# Substitutions in a nanobody against a DUF2835 domain-containing protein

The target is a DUF2835 domain-containing protein from Aeromonadales: MYGENRYRFSLSMSKETLLSLYKGAFQRVRVRTFEGLVIDIDANHLKKFTTEDGIHGTFELVTTSSNKFLKLIQID

The starting binder is this nanobody, numbered sequentially along its chain: QLQLVESGGGLVQAGGSMRLSCAASGSFSSIFSGWHRQAPGKQRELVAAILFSTPYYDDSVKGRFTISRDNTKNTVYLQMNSLKVEDTAVYYCARDGESSTDFLYWGQGTQVTVSS

Predicted complex (target, then binder):
């Protein structure tokens, strides 16, 4: 397999939702990409983008062509 | 280099008080600091946390436990008052590392035993 898939989406997660993540209430975050695809992302990949107000931004998920996780980038 | 060390646990009579400390070595973010506990045969549960500057408490400990943070000592505390036998558990400190987003860092735990 060669090549990469790239998925762009916006996410706005409140402090309250972030607490639920730290409680272990969920492990995956469902988002809609700009192309309209619905994907589930392991919340551990989002933790590095945490701010005082939660997790807010525009992101790009990079995967292998078979959709294994490679990296998550904040693009704004 | 990142490490959390809990201390302050031990044996205490019901109705008593105890303060747990969680000293951090290395850089940890001040966004999430939490205390979890696990009683024998039970799942680990979040007892108290500071998320940003807002404290949160499980209903079973509200009014009895207070979480606080001293950033100058890089230490998080859990003040436990009016202790009950059901508070008996291993207490774990958890923090989100500064610059790290992949996992929480956990301490080794400190045993709290409340006798009647």
């Amino acid at each position: 397999m060669y090549g990469e898939n790239r998925y762009r989406f916006s996410l706005s997660m409140s402090k309250e939702t972030l607490l639920s993540l730290y409680k272990g209430a969920f492990q995956r975050v469902r988002v809609r990409t700009f192309e309209g695809l619905v994907i589930d992302i392991d919340a551990n990949h989002l933790k590095k983008f945490t701010t005082e107000d939660g997790i807010h931004g525009t992101f790009e998920l990079v995967t292998t062509s078979s959709n294994k996780f490679l990296k998550l980038i904040q693009i704004d | 280099q990142l490490q959390l060390v809990e201390s302050g646990g031990g044996l205490v009579q019901a109705g008593g008080s105890m303060r747990l400390s969680c000293a951090a070595s290395g850089s940890f973010s001040s966004i999430f600091s939490g205390w979890h506990r696990q009683a024998p045969g039970k799942q680990r549960e979040l007892v108290a946390a500071i998320l940003f500057s807002t404290p949160y408490y499980d209903d079973s400990v509200k009014g009895r436990f207070t979480i606080s943070r001293d950033n100058t000592k890089n230490t998080v505390y859990l003040q436990m008052n009016s202790l009950k036998v059901e508070d008996t558990a291993v207490y774990y400190c958890a923090r989100d590392g500064e610059s790290s987003t992949d996992f929480l860092y956990w301490g080794q735990g400190t045993q709290v035993t409340v006798s009647s």

Every structure and every change in binding described here is a prediction, not a measurement.

## F32->V

The starting design is the first reference, the design a mutant is compared with. Its F32, in CDR1, rests against target Y22 and is replaced by valine. This is predicted to impair binding. The mutant has no reliable placement on the target, but valine is probably too short to replace the ring's contact.

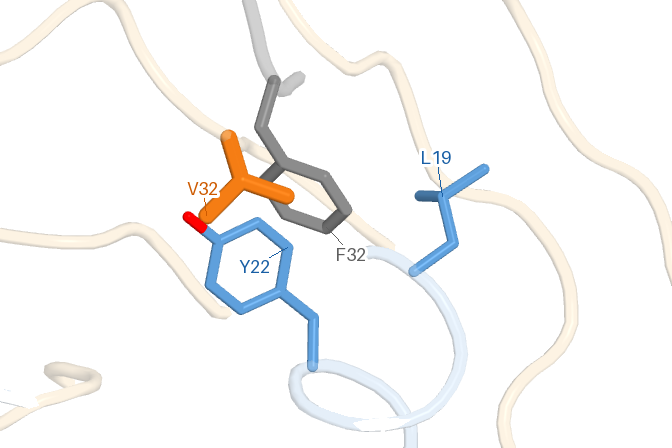
Binder F32->V near target L19 and Y22, with the old side chain gray, the new one orange and target residues blue. Each close-up shows one of several predicted models, with close polar atoms joined by dashes; the description keeps to bonds found in a majority of the models.

## F52->Y

F52, in CDR2, lies against target T51 and E52, and tyrosine adds a hydroxyl to its ring. Predicted binding is about the same, so the reference stays. Y52 keeps those contacts and also touches target T50 and hydrogen-bonds to it. The new bonding may only repay the cost of taking polar groups out of water.

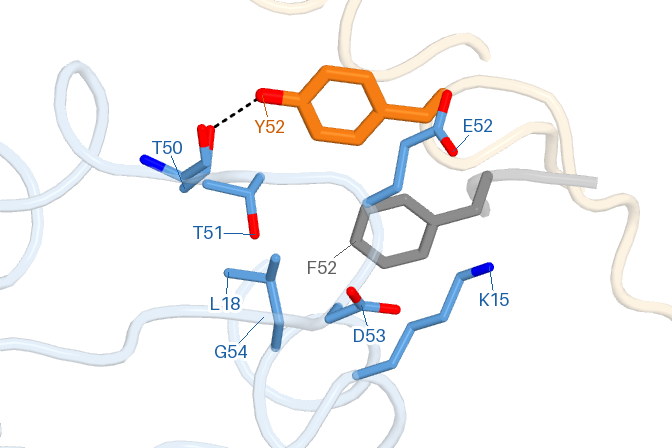
Binder F52->Y with target residues including T50, T51 and E52.

## L51->P and D102->F

L51, in CDR2, touches target K15, L18, L19 and Y22, while D102, in CDR3, only grazes target N44. With proline and phenylalanine in their places, the mutant is predicted to bind worse. No dependable complex emerges. Proline could remove leucine's packing and distort the loop, but neither substitution can be blamed alone.

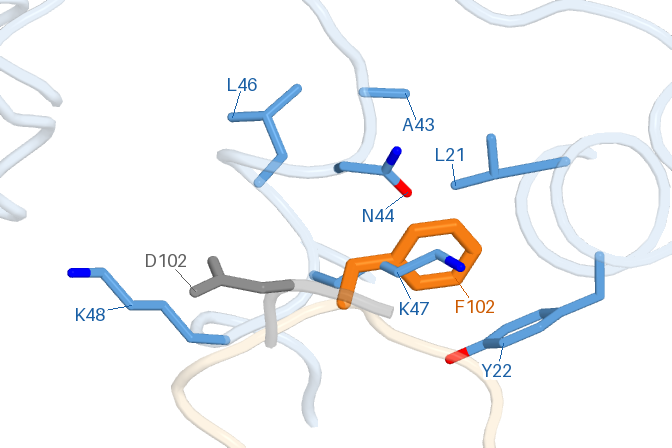
Binder D102->F, overlaid on the reference's pose, near target Y22, N44 and K47.

## T101->A

Alanine trims T101, a CDR3 residue in faint contact with target N44. The model sees essentially no change in binding, and the reference is kept. A101 makes no lasting contact, which suggests that threonine contributes little here.

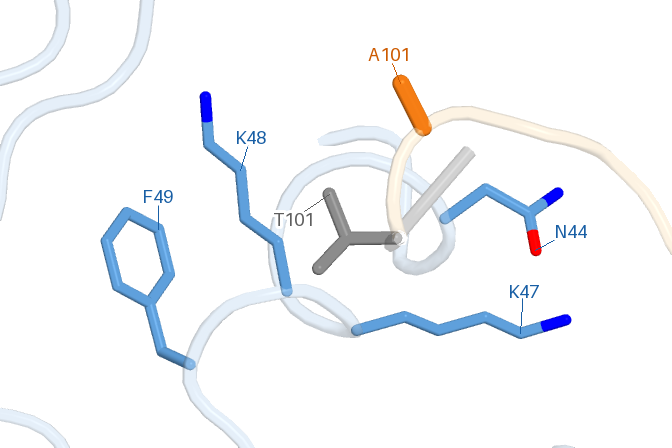
Binder T101->A near target N44, K47, K48 and F49.

## D96->I

D96, in CDR3, touches target Y22 and hydrogen-bonds to it. Substituting isoleucine gives a predicted loss of binding. The mutant's contacts are uncertain, but a hydrocarbon side chain cannot accept a hydrogen bond as aspartate does, which is a likely cause.

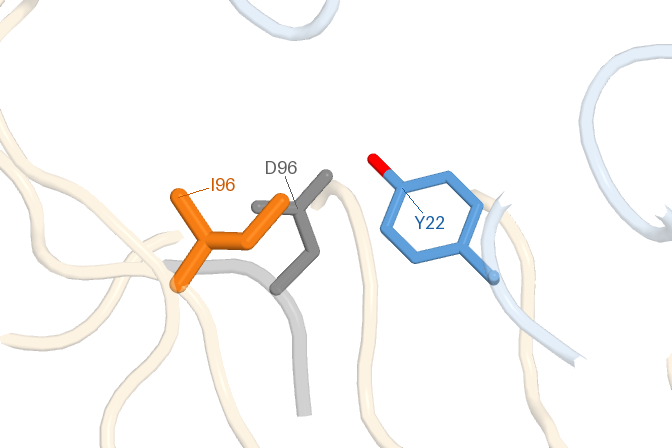
Binder D96->I beside target Y22.

## L51->M

Binder L51, which sits against target K15, L18, L19 and Y22, now becomes methionine. Predicted binding holds level, and leucine stays. M51 keeps target L18, L19 and Y22 but not K15, and binder S100 gains a backbone hydrogen bond to target N44. A flexible hydrophobic residue of similar size seems an adequate stand-in.

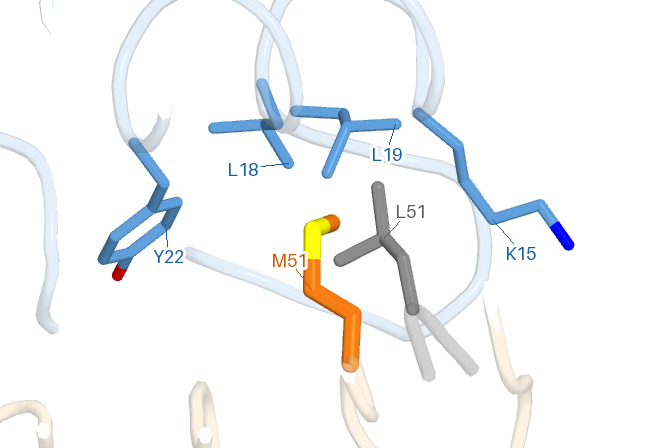
Binder L51->M among target K15, L18, L19 and Y22.

## S99->D and F103->P

Both substitutions fall in CDR3, where S99 has no persistent target contact and F103 just brushes target K47. Together they are predicted to improve binding, and this mutant becomes the reference.

Neither D99 nor P103 steadily touches the target. The new contacts lie elsewhere: binder L46 meets target L19, binder S53 hydrogen-bonds to target E52, and binder S100 leans on target K47. Proline restricts the backbone, so the pair may act through loop shape, though their contributions cannot be separated.

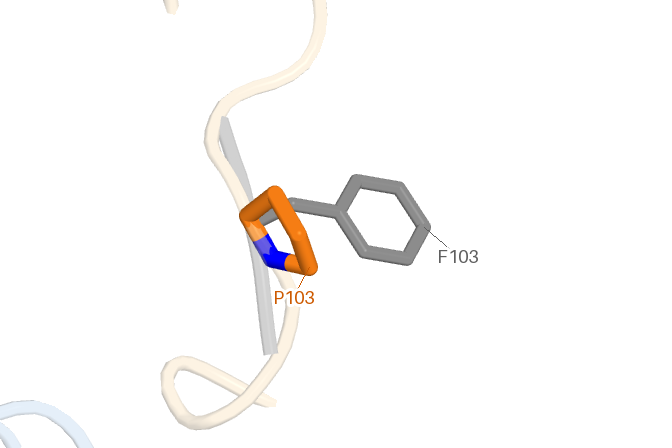
Binder F103->P, with the earlier binder overlaid on the mutant's pose and no target residue near enough to draw.

## L51->F

Phenylalanine brings a larger, aromatic side chain to binder L51, which contacts target K15, L18, L19 and Y22. By the model, this mutant is less likely to bind. F51 reaches the same residues, but binder L46, S53 and T101 lose their respective contacts with target L19, E52 and N44. The rigid ring may fit only by nudging the rest of the interface away.

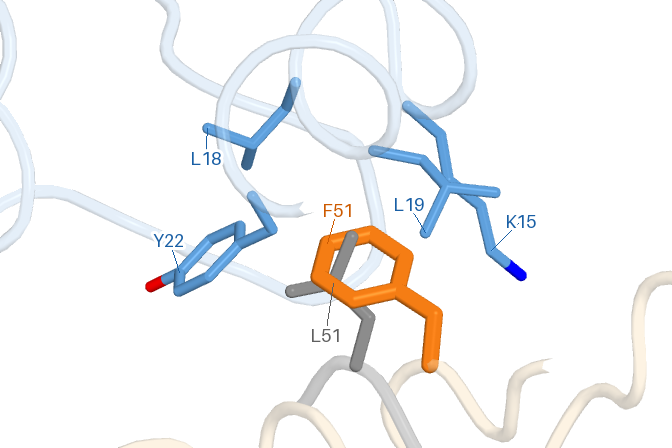
Binder L51->F among target K15, L18, L19 and Y22.

## T101->F

In the current reference, binder T101 rests on target N44. Changing it to phenylalanine brings a predicted gain in binding, and the mutant takes over as the reference.

F101 nestles among target L18, L21, Y22, A43, L46, K47 and I55, with a backbone hydrogen bond to N44. Nearby contacts rearrange: for example, binder G97 gains a backbone hydrogen bond to target K47, while binder L46 leaves target L19. The ring appears to fill a largely hydrophobic pocket between helices that threonine and alanine are too small to use.

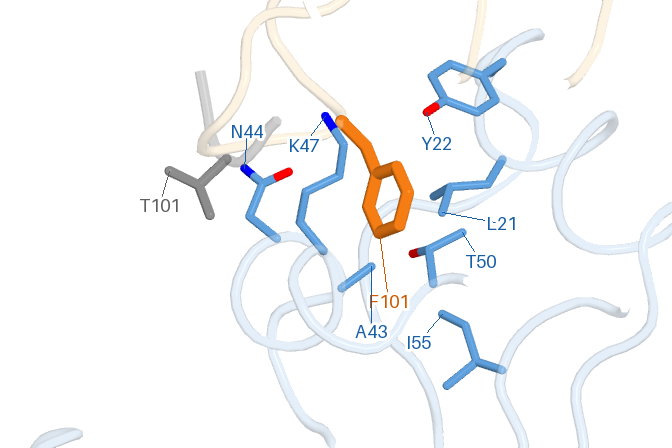
Binder T101->F, with the earlier binder overlaid on the mutant's pose, near target L21, Y22, A43, K47 and I55.

## D96->P and E98->S

Binder D96 now forms a salt bridge with target K47 besides its hydrogen bond to Y22, while binder E98 only skims K47. Replacing them with proline and serine is predicted to diminish binding sharply. The model finds no convincing arrangement. Losing D96's polar interactions would fit the isoleucine result, though backbone strain or the loss of E98's charge could contribute.

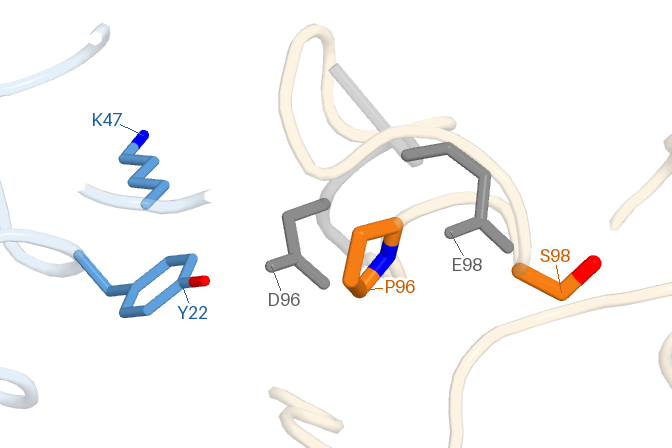
Binder D96->P and E98->S near target Y22 and K47.

## S100->I

S100, in CDR3, touches target N44 and makes a backbone hydrogen bond to target K47. With isoleucine there, the mutant is predicted to bind far worse, and its position on the target is unresolved. A bulky, branched side chain may keep the loop from approaching closely enough for that backbone bond.

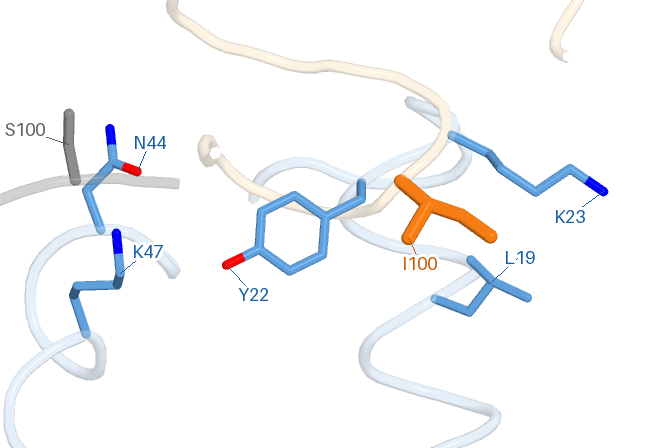
Binder S100->I, overlaid on the reference's pose, with target residues including Y22, N44 and K47.

## F52->H and S100->L

Histidine replaces binder F52, which covers target T50, T51 and E52, and leucine replaces binder S100, which meets target N44 and K47. The result is a predicted loss of binding.

H52 keeps its neighbours and adds a hydrogen bond to target E52. L100 lies against target K47 and K48, but the backbone bonds from binder positions 97 and 100 to K47 disappear, among other changes. This again suggests crowding at position 100, although histidine's share is unknown.

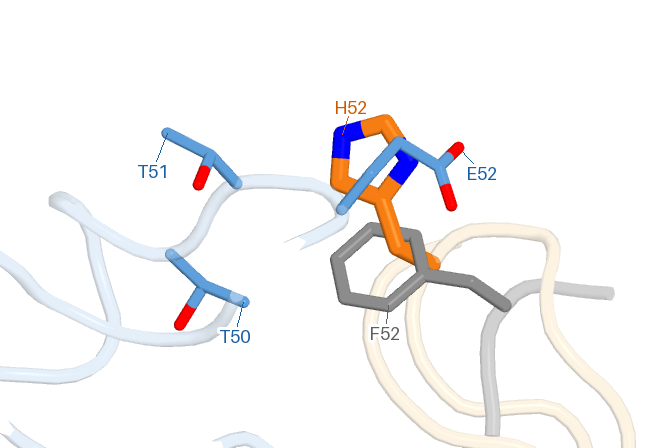
Binder F52->H beside target T50, T51 and E52.

## D102->E

Binder D102 makes a backbone hydrogen bond to target N44 in the reference. Glutamate keeps the charge and lengthens the side chain by one carbon. This is predicted to boost binding greatly, making the mutant the new reference.

E102 touches target G24 instead. Binder F32 gains target L18 and L19, and binder framework residue H36 hydrogen-bonds to target Y22. Meanwhile, binder I31 and L51 give up target Y22, and L51 also leaves L19. The G24 contact alone hardly explains so large an effect; the interface may be settling into a better overall fit.

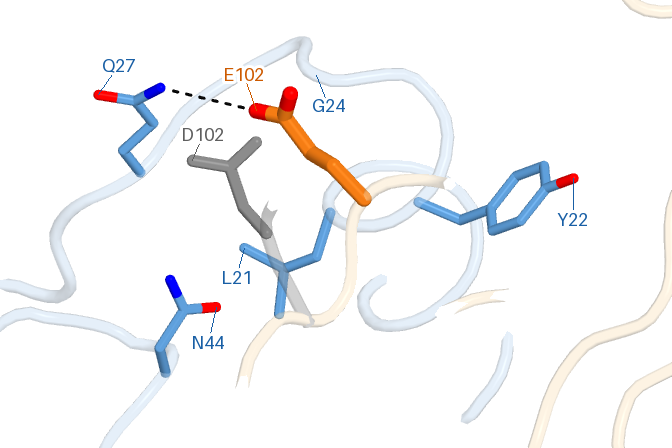
Binder D102->E near target L21, Y22, G24, Q27 and N44.

## T54->N and S100->W

T54, in CDR2, rests against target K15, and binder S100 has its backbone bond to target K47. With asparagine and tryptophan substituted, the mutant is far less likely to bind, by the model. There is no trustworthy structure to inspect. Tryptophan plausibly crowds the loop, as isoleucine and leucine seem to, but T54->N is not tested alone.

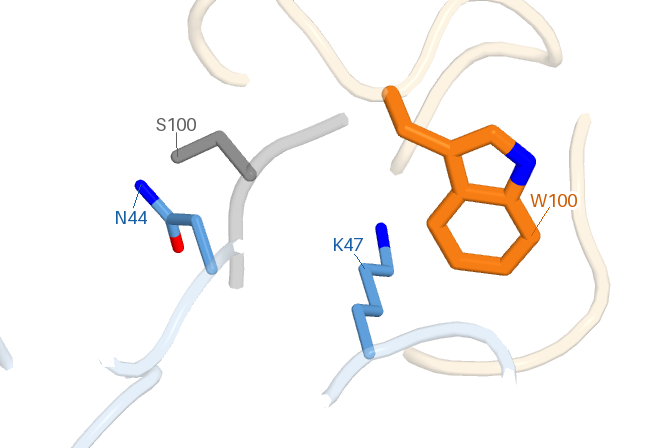
Binder S100->W, overlaid on the reference's pose, near target N44 and K47.

## E98->S and F101->Y

Binder E98, in marginal contact with target K47, becomes serine. Binder F101, set among target L18, L21, A43, N44 and K47, becomes tyrosine. A large predicted loss of binding follows.

The nanobody shifts, Y101 lies against target H45 and F69, and binder F32 loses target L18 and L19. S98 has no stable contact. The pocket may not tolerate a buried hydroxyl, although removing E98's charge could also matter.

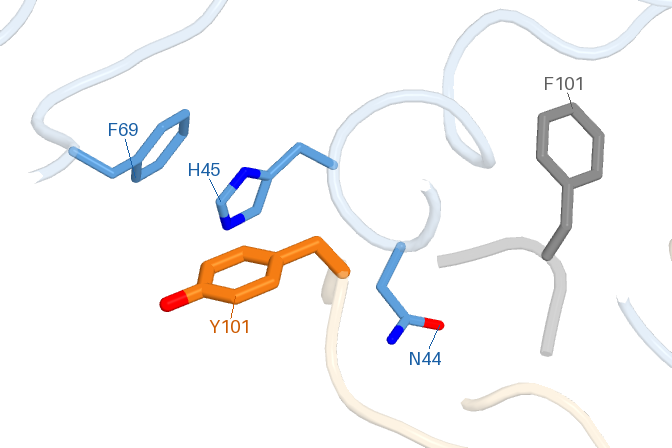
Binder F101->Y, with the reference overlaid on the mutant's pose, near target N44, H45 and F69.

## F101->S

Serine removes the ring of binder F101 from its place among target L18, L21, A43, N44 and K47. This is predicted to impair binding severely. S101 merely grazes target N44 and the nanobody moves, separating binder F32 from target L18 and L19 and breaking the bond from binder H36 to target Y22. Other contacts form, but apparently cannot replace the ring as an anchor.

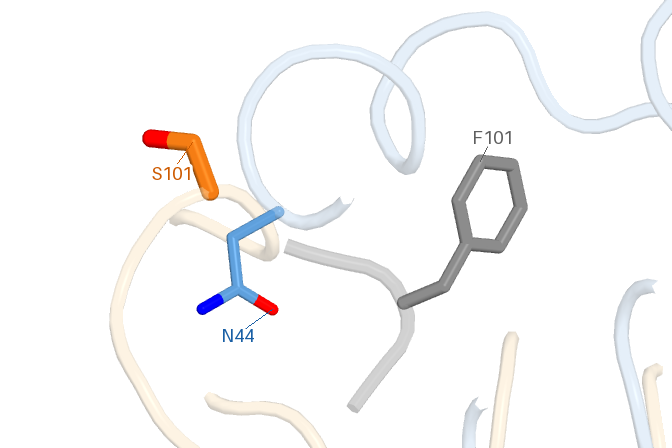
Binder F101->S, with the reference overlaid on the mutant's pose, beside target N44.

## What the target wants from a binder

The best design carries S99->D, T101->F, D102->E and F103->P, and is predicted to bind far better than the start, with a confidently modelled interface.

Its sequence is: QLQLVESGGGLVQAGGSMRLSCAASGSFSSIFSGWHRQAPGKQRELVAAILFSTPYYDDSVKGRFTISRDNTKNTVYLQMNSLKVEDTAVYYCARDGEDSFEPLYWGQGTQVTVSS

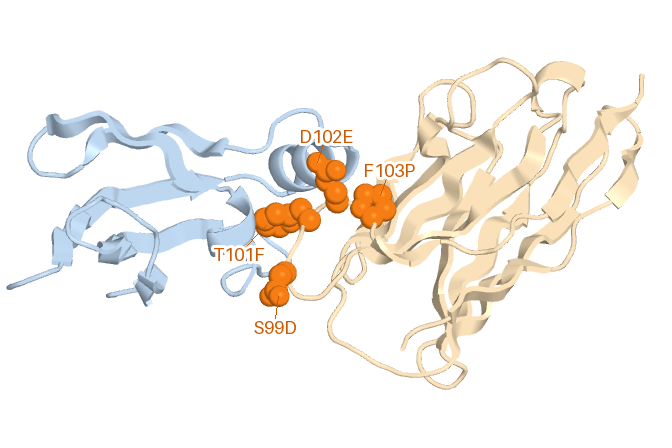
The whole final complex, with the target pale blue, the binder pale orange and side chains that differ from the start as orange spheres.

The predictions favor a hydrophobic anchor at binder position 101, with phenylalanine reaching target L18, L21 and A43. They also favor an aromatic F32 against target L18, L19 and Y22, and a medium-sized hydrophobic residue at binder position 51, where leucine and methionine fare alike. At binder position 52, phenylalanine or tyrosine suits the target stretch from T50 to E52.

The favored polar contacts centre on target K47, which takes a salt bridge from binder D96 and backbone hydrogen bonds from G97 and a small S100. Binder H36 and S53 add hydrogen bonds to target Y22 and E52, respectively. In CDR3, glutamate is preferred to aspartate at 102, and D99 and P103 are supported as a pair, with P103 ending up against target Y22.

The predictions argue against shrinking binder F32 or F101, removing the acid at 96, enlarging S100, or putting phenylalanine at 51. Proline at 51 and tyrosine at 101 also look unfavorable, though each appears only alongside another substitution.